Target, a DUF6036 domain-containing protein from Actinomycetes: MRRSELEHAIRAATEIIRQDAVFIIGSQAILGSFTEDELPAEATRSEEVDIAPMQDDDAQSLATQLDAAIGEMSHFHETHGFYVQGVDLDQAVLPAGWEHRLVKVNNANTLGRTGLCLEPHDLCVAKLIACRAKDHLFVGALLEHGLVNREILAERLLTVSNDDVRRDRALSLVRSASQI
Starting nanobody, the first incumbent, with both chains numbered sequentially as shown: QVQLQESGGGLVQAGGSLTLSCAVSGLILIVYTMGWFRQAPGKEREFVAAISWDGRSTYYTDSVKGRFTISRDNAKNTVFLQMNSLKPEDTAVYYCAAELRASVREMQNPNALNYWGQGTQVTVSS

Backbone model:
Amino acid sequence: MRRSELEHAIRAATEIIRQDAVFIIGSQAILGSFTEDELPAEATRSEEVDIAPMQDDDAQSLATQLDAAIGEMSHFHETHGFYVQGVDLDQAVLPAGWEHRLVKVNNANTLGRTGLCLEPHDLCVAKLIACRAKDHLFVGALLEHGLVNREILAERLLTVSNDDVRRDRALSLVRSASQI
Amino acid sequence: QVQLQESGGGLVQAGGSLTLSCAVSGLILIVYTMGWFRQAPGKEREFVAAISWDGRSTYYTDSVKGRFTISRDNAKNTVFLQMNSLKPEDTAVYYCAAELRASVREMQNPNALNYWGQGTQVTVSS
Repeated sequence: MRRSELEHAIRAATEIIRQDAVFIIGSQAILGSFTEDELPAEATRSEEVDIAPMQDDDAQSLATQLDAAIGEMSHFHETHGFYVQGVDLDQAVLPAGWEHRLVKVNNANTLGRTGLCLEPHDLCVAKLIACRAKDHLFVGALLEHGLVNREILAERLLTVSNDDVRRDRALSLVRSASQI
Repeated sequence: QVQLQESGGGLVQAGGSLTLSCAVSGLILIVYTMGWFRQAPGKEREFVAAISWDGRSTYYTDSVKGRFTISRDNAKNTVFLQMNSLKPEDTAVYYCAAELRASVREMQNPNALNYWGQGTQVTVSS
């Protein structure tokens, strides 16, 4: 994915759910901080933009509207080659202070609507907690290219309080001399 | 560093008006539901008003409905409380508070809120 496609996703999602801002989580949040030219292929391979509504009495309802209009297998996906996955932000395990580190995307291409992207280290923490094979490849590629810092990842992981087992496993991986 | 700084308090005659401001730094204000609380001497801190992140939803305690208006300016990182038709019973220290993605109704519980200002005194004389 490219930065312009992230901007398009923000524009489309905010229009559909009638909110002036959205959270961007998952791998393509990295495009808030870096352009595709600055990123390894592992970081931009996904066609999916994970978008959470800012606020909803039932966030699944707004997430479902996103999926229906611009999700996987939609006309939007066929036309543009990428799609939006509506998500519930409460399902992400995030470091303390993540909300202060959000990276704003707001310009003429977003029609003045705002995407709030996870900061690269907070994004990597969420992926280390999820611990899927693709998540390890993503985090490993960013570490190898010097785009995130092992010591910062460890510091952020220490602030995770609601999953001690996965946090401690993630800490061991980050502190190991071995490749992630 | 998160800071919520209230201002605009003071002494005012009954029936008068006052505008409180809450200047917010260290937060991206657009992700927060904002509220005002007050505490009179010898009483527990009580909810006054709340406003959603986009300003479209508001909620007021019954004793201030129709007299007080909460508003926000996300571009200036500021929240306001316009207080009209003030009564001696409105005398209190007023506190600004913030909570990530709370509903305006969830703001009623002060124990659930993570960010607080230091307060500003409002005194309404008869």

Nothing described here was made or tested in a laboratory; the structures and the binding effects alike are computed.

What happens when the first candidate carries I28Y + R101S + A102P + Y115Q? Ile28, in CDR1, rests against the target's Leu102. The other three sit in CDR3. Arg101 lies against target Phe23 and Leu89, hydrogen-bonds to the backbone of Met54 and forms a salt bridge with Asp90. Ala102 makes a backbone hydrogen bond to Gln55, and Tyr115 hydrogen-bonds to Glu99 and His100.

Result: the candidate is far less likely to bind, by the model, and the incumbent stays. No binding arrangement is predicted with confidence, so there are no new contacts to read. One plausible contributor is the loss of Arg101's positive charge opposite Asp90, but four substitutions came together and none can be singled out.

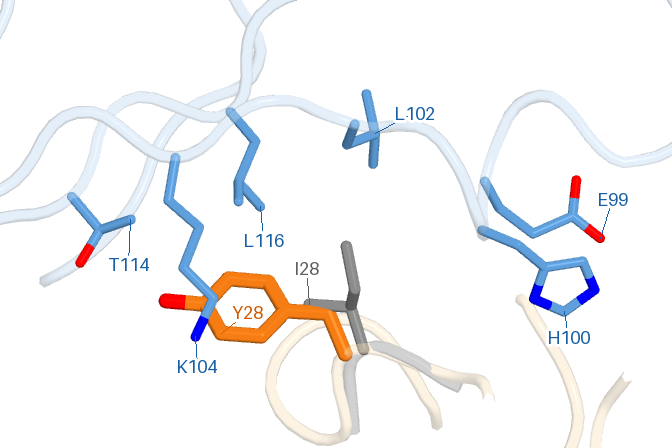
I28Y laid onto the earlier design's pose, with the old side chain gray, the new one orange and target residues Glu99, His100, Leu102, Lys104, Thr114 and Leu116 blue. Here and below, any dashes link polar atoms that lie close in one sampled model; the text goes by what most predictions agree on, which may be fewer bonds.

Can residues that touch nothing matter? The next candidate makes V104P + E106K in CDR3 of the starting design. Neither Val104 nor Glu106 has a lasting contact with the target.

Result: predicted binding is greatly improved, and this candidate becomes the incumbent. Pro104 only grazes Gln55, and Lys106 still has no lasting contact. The visible gains are at Arg101, which now also reaches Asp56 and the backbone of Pro53. Meanwhile Val31 loses Met54, and Ala102 loses its bond to Gln55. Replacing a negative charge with a positive one probably suits a target surface rich in aspartate, though the pair does not show how much each substitution contributes.

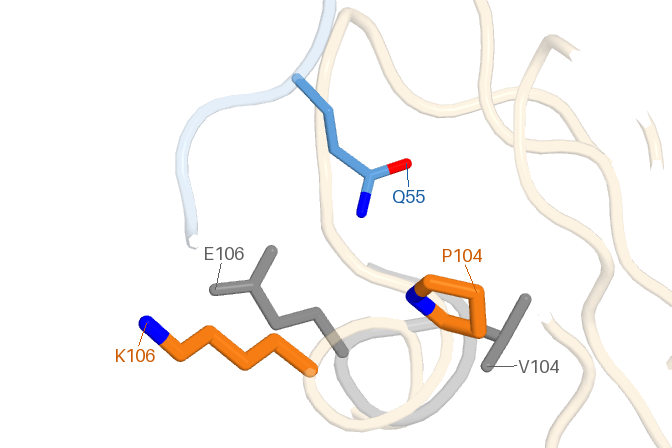
V104P and E106K in CDR3, drawn with target residue Gln55.

What do four more CDR3 substitutions do: E99G + A102L + Q108E + A112L? Glu99, Gln108 and Ala112 have no lasting target contact, while Ala102 makes only slight contact with Gln55.

Result: the candidate outperforms the incumbent in silico and replaces it. Leu102 makes light contact with Gln55 and Asp56; the other three new residues still touch nothing lasting. Elsewhere, Lys106 gains a salt bridge with Asp56, Ser103 a backbone hydrogen bond to Asp56, and Trp53 contact with Asp20. Leu100 gives up Trp98, and Arg101 gives up its side contact with Asp56. The new Lys106 pairing of opposite charges may help, but the contacts do not reveal which substitution is responsible.

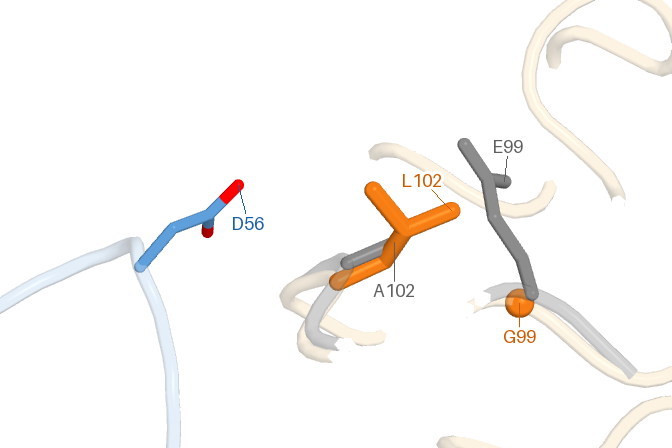
A102L and E99G in CDR3, drawn with target residue Asp56.

Does trimming a threonine matter? T33A changes a CDR1 residue whose only contact is a light one with the target's Gln55.

Result: the candidate ranks higher and becomes the incumbent. Ala33 itself has no lasting contact. Around it, Val31 regains Met54, Arg101 regains Asp56 and Ser103 settles against Gln55, while Trp53 leaves Gln55 and Ser103 drops its backbone bond to Asp56. Perhaps the smaller side chain lets its neighbors settle better; as the only substitution here, T33A accounts for the predicted gain.

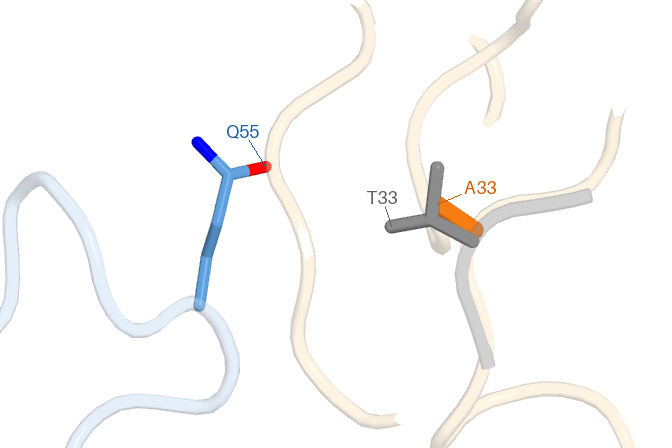
T33A in CDR1, drawn with target residue Gln55.

How does the interface respond to Y32F + S52T + L100N + R101N? Tyr32, in CDR1, lightly meets Glu99 and His100; Ser52, in CDR2, lightly meets Gln55. In CDR3, Leu100 lies against Glu99. Arg101 contacts Phe23, Asp56 and Leu89, hydrogen-bonds to the backbones of Pro53 and Met54, shares a backbone-to-backbone bond with Asp56, and forms salt bridges with Asp56 and Asp90.

Result: the candidate ranks far lower, and the incumbent stays. Its placement on the target is not predicted reliably, so its contacts cannot be compared. Asparagine has no charge to offer Asp56 and Asp90, which may be part of the trouble, but the four substitutions are not separated.

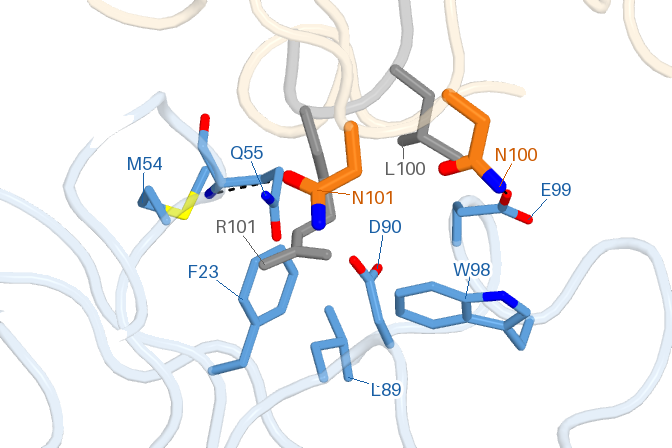
R101N and L100N in CDR3, drawn with target residues Phe23, Met54, Gln55, Leu89, Asp90, Trp98 and Glu99.

What if one greasy residue becomes proline and another becomes aromatic? The candidate is I30P + L102F. Ile30, in CDR1, nestles against Met54 and Leu116 of the target; Leu102, in CDR3, lightly meets Gln55 and Asp56.

Result: this pair is predicted to diminish binding severely, so the incumbent stays. Again the model settles on no dependable pose. Proline is smaller than isoleucine and restricts the backbone, which may disturb CDR1, but L102F could also contribute.

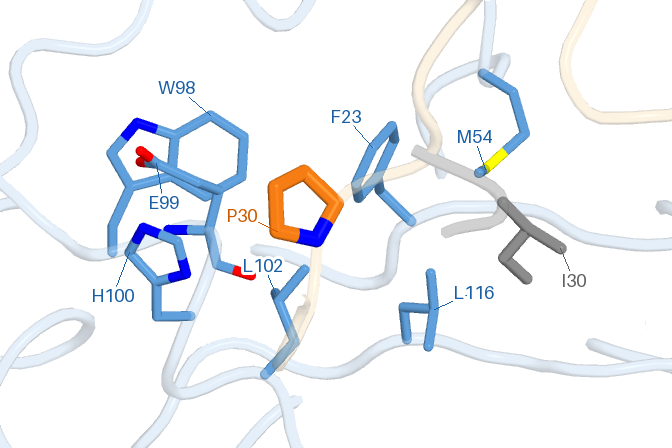
I30P laid onto the earlier design's pose, drawn with target residues Phe23, Met54, Trp98, Glu99, His100, Leu102 and Leu116.

Is the far end of CDR3 open to an acid? The candidate is S103T + Y115D. Ser103 contacts Gln55 and Asp57 and hydrogen-bonds to Asp57, while Tyr115 both contacts and hydrogen-bonds to His100.

Result: the candidate underperforms in silico, and the incumbent stays. Thr103 keeps all of serine's listed contacts. Asp115 has no lasting contact, and Arg56 in CDR2 loses its salt bridge with Asp20. An added negative charge may fit poorly on a binder facing so many acidic residues, though S103T is not ruled out as a contributor.

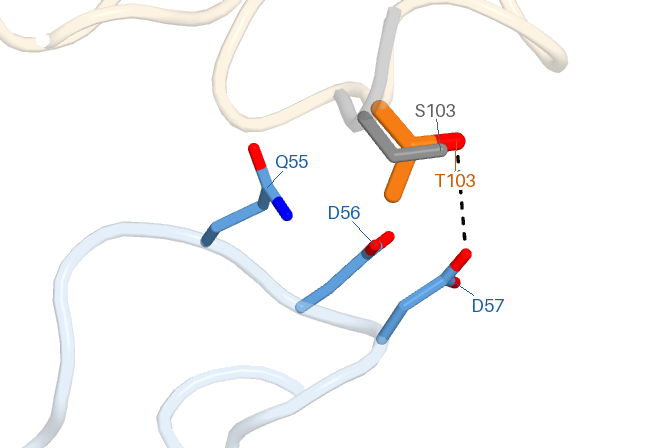
S103T in CDR3, drawn with target residues Gln55, Asp56 and Asp57.

What follows from I28T + V31A + K106E + L112A? In CDR1, Ile28 rests against Leu102, and Val31 against Phe23 and Met54. In CDR3, Lys106 contacts Asp57 and forms a salt bridge with it, while Leu112 has no lasting contact. The last two substitutions restore the starting residues.

Result: the candidate is far less likely to bind, by the model, and the incumbent stays. No trustworthy pose emerges. K106E puts a negative charge where a positive one met Asp57, a likely handicap, but the shrunken or more polar CDR1 residues may matter too.

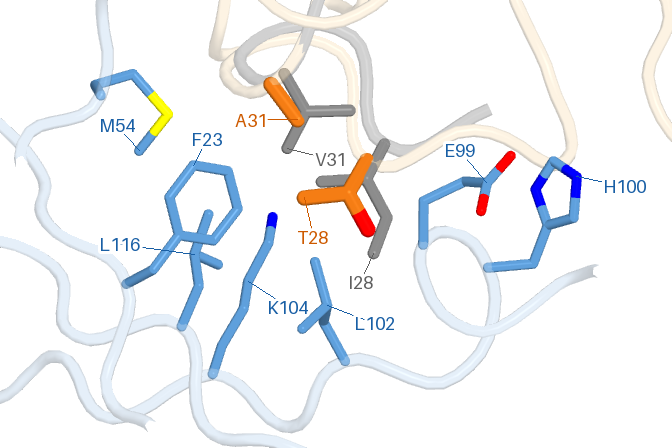
V31A and I28T in CDR1, drawn with target residues Phe23, Met54, Glu99, His100, Leu102, Lys104 and Leu116.

Would one new charge of each sign help? The candidate is L102R + S103D, two neighbors in CDR3. Leu102 lightly meets Gln55 and Asp56; Ser103 contacts Gln55 and Asp57 and hydrogen-bonds to Asp57.

Result: predicted binding is reduced, and the incumbent stays. Arg102 makes only slight contact with Gln55. Asp103 still lies against Asp57 but loses the hydrogen bond, leaving two negative charges close together. That repulsion is a reasonable explanation, although L102R was not tried apart from it.

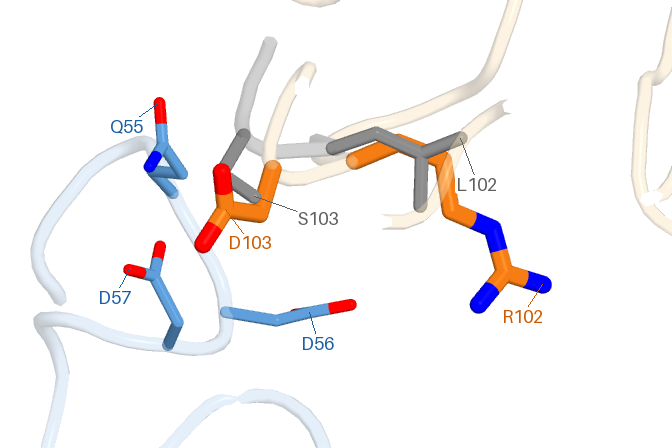
S103D and L102R in CDR3, drawn with target residues Gln55, Asp56 and Asp57.

How much depends on two polar contacts at once? The candidate is R56A + Y115A. Arg56, in CDR2, hydrogen-bonds to the backbone of Arg18 and forms a salt bridge with Asp20; Tyr115, in CDR3, contacts and hydrogen-bonds to His100.

Result: predicted binding is essentially unchanged, and the incumbent stays. Both alanines lack lasting target contacts. The lost bonds would suggest a penalty, and the contacts do not explain why none appears.

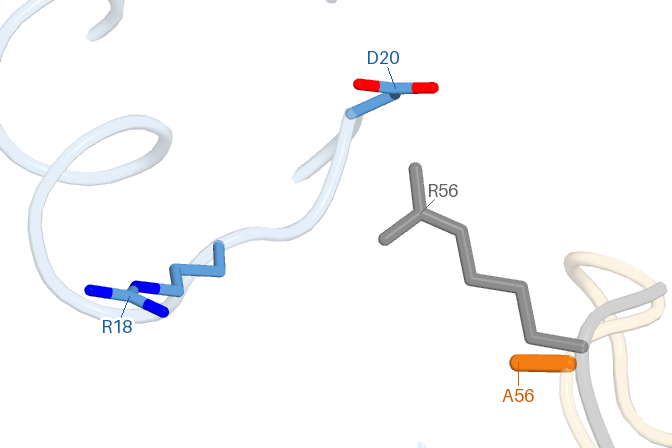
R56A in CDR2, drawn with target residues Arg18 and Asp20.

Can a long, charged side chain replace a greasy one in CDR1? I28R changes the isoleucine that rests against the target's Leu102.

Result: the candidate ranks lower than the incumbent, which stays. Arg28 hydrogen-bonds to the backbone of Leu102 and lies against Leu116, while neighboring Ile30 loses Leu116. An uncharged, greasy residue may simply suit this spot better, since the new hydrogen bond brings no predicted benefit.

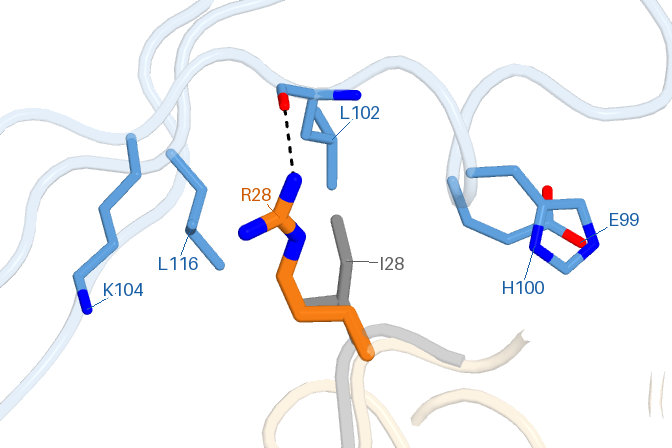
I28R in CDR1, drawn with target residues Glu99, His100, Leu102, Lys104 and Leu116.

Is positive charge at position 101 enough when its neighborhood changes too? The candidate is R101K + S103Q. Arg101 has the wide network described earlier, including salt bridges with Asp56 and Asp90; Ser103 contacts Gln55 and Asp57 and hydrogen-bonds to Asp57.

Result: the pair is predicted to diminish binding greatly, and the incumbent stays. Lys101 keeps Phe23, Leu89 and the Asp90 salt bridge, and adds Trp98 and a backbone hydrogen bond to Gln55, but loses Asp56. Gln103 only grazes Gln55. The lost contacts with Asp56 and Asp57 may matter, but the two substitutions cannot be told apart here.

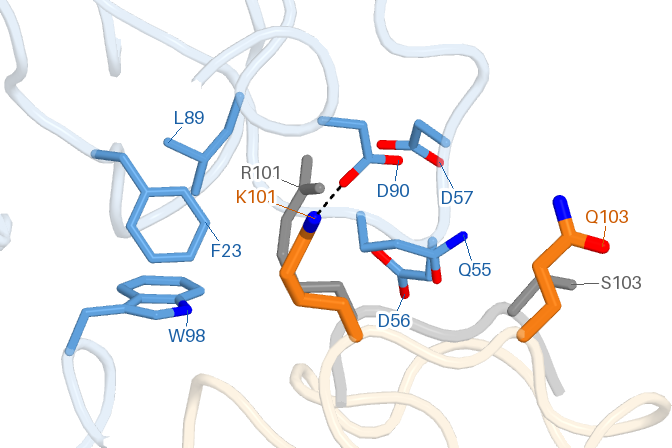
R101K and S103Q in CDR3, drawn with target residues Phe23, Gln55, Asp56, Asp57, Leu89, Asp90 and Trp98.

What if position 101 stays polar but loses its charge? R101Q is the only substitution, replacing the arginine that bridges Asp56 and Asp90.

Result: the candidate is far less likely to bind, by the model, and the incumbent stays. Gln101 still meets Phe23, Asp56 and Leu89, adds Met54, and keeps its bonds to Pro53 and Asp56. It loses both salt bridges and the hydrogen bond to Met54's backbone. Missing positive charge between two aspartates is the likeliest reason.

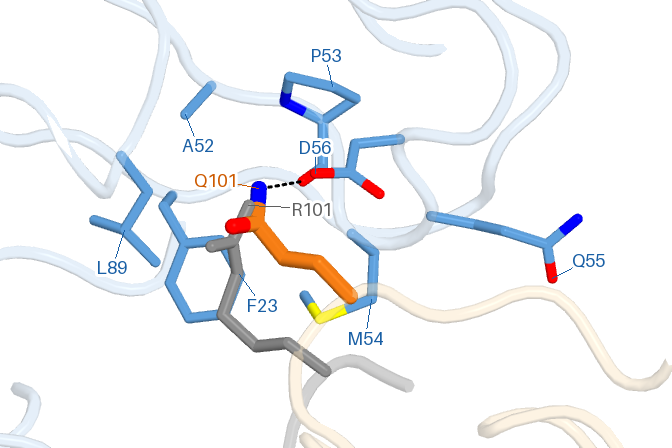
R101Q in CDR3, drawn with target residues Phe23, Ala52, Pro53, Met54, Gln55, Asp56 and Leu89.

Does a residue with only light contacts deserve attention? Y32N changes the CDR1 tyrosine that lightly meets the target's Glu99 and His100.

Result: the candidate ranks far below the incumbent, which stays. The model no longer gives a reliable pose. Such slight contacts do not explain so large a drop; losing a big aromatic ring may matter in ways they do not show.

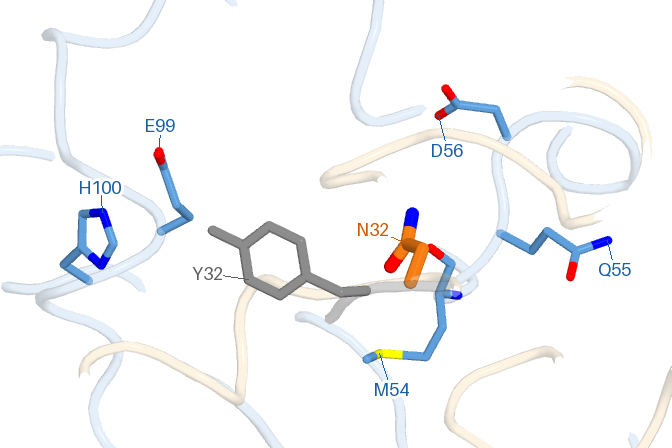
Y32N laid onto the earlier design's pose, drawn with target residues Met54, Gln55, Asp56, Glu99 and His100.

Is the start of CDR1 as particular about arginine? L27R replaces a leucine that makes only light contact with the target's His100.

Result: predicted binding is about the same, so the incumbent stays. Arg27 hydrogen-bonds to the backbones of His100 and Leu102, and Ile28 gains Leu116, while Val31 loses Met54. These gains and losses may roughly cancel.

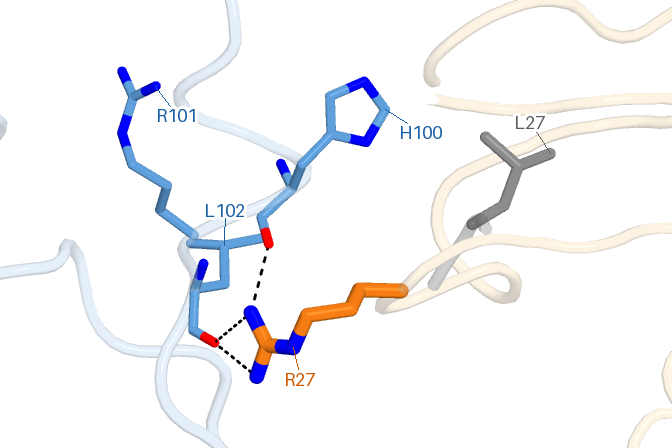
L27R in CDR1, drawn with target residues His100, Arg101 and Leu102.

Can lysine stand in for arginine at two sites? The candidate is R56K + R101K. Arg56 bonds to the backbone of Arg18 and bridges Asp20; Arg101 holds its network around Phe23, Leu89, Asp56 and Asp90.

Result: the candidate matches the incumbent in predicted binding and does not displace it. Lys56 only grazes Arg18. Lys101 keeps Phe23, the backbone bond to Asp56 and that residue's salt bridge, and adds Trp98, but loses Leu89, Asp90 and the bonds to Pro53 and Met54. Retained positive charge may be what makes the exchange tolerable.

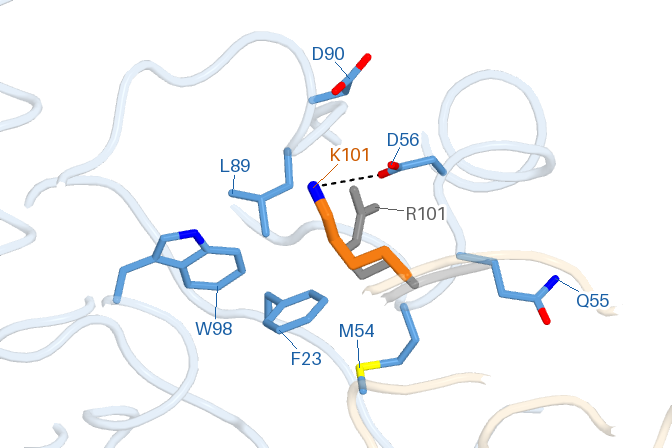
R101K in CDR3, drawn with target residues Phe23, Met54, Gln55, Leu89, Asp56, Asp90 and Trp98.

The overall best is therefore the incumbent set by T33A, which also carries V104P + E106K and E99G + A102L + Q108E + A112L. By the model, it is far more likely to bind than the starting design.

Best design: QVQLQESGGGLVQAGGSLTLSCAVSGLILIVYAMGWFRQAPGKEREFVAAISWDGRSTYYTDSVKGRFTISRDNAKNTVFLQMNSLKPEDTAVYYCAAGLRLSPRKMENPNLLNYWGQGTQVTVSS

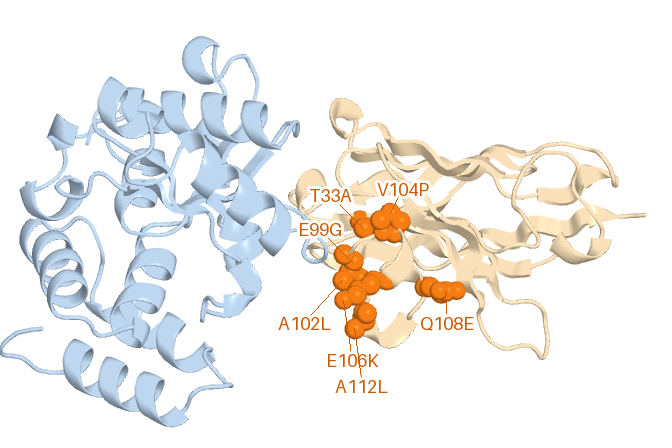
The whole final complex, with the target pale blue, the binder pale orange and the side chains that differ from the start shown as orange spheres.

What, then, does this target want from a binder? The predictions favor positive charge facing its aspartates. Binder position 101 matters most clearly: arginine serves well, glutamine alone is heavily penalized, and lysine holds up alongside R56K but not alongside S103Q. Lysine at 106 can pair with Asp56 or Asp57, although its benefit was never isolated.

CDR1 needs greasy and aromatic character. Isoleucine at 28 is favored over arginine, and tyrosine at 32 over asparagine. Ile30 and Val31 cover Met54 with Leu116 or Phe23, so keeping them greasy is sensible, though they changed only within losing groups. Position 33 favors alanine over threonine, while position 27 accepts leucine or arginine.

At 103, a small polar serine is the safest choice; aspartate and glutamine appear only in losing pairs. Positions 56 and 115 look forgiving, since both can become alanine together without a predicted loss. Above all, the predictions advise against removing the charge at 101 and, more tentatively, against adding acids at 103, 106 or 115.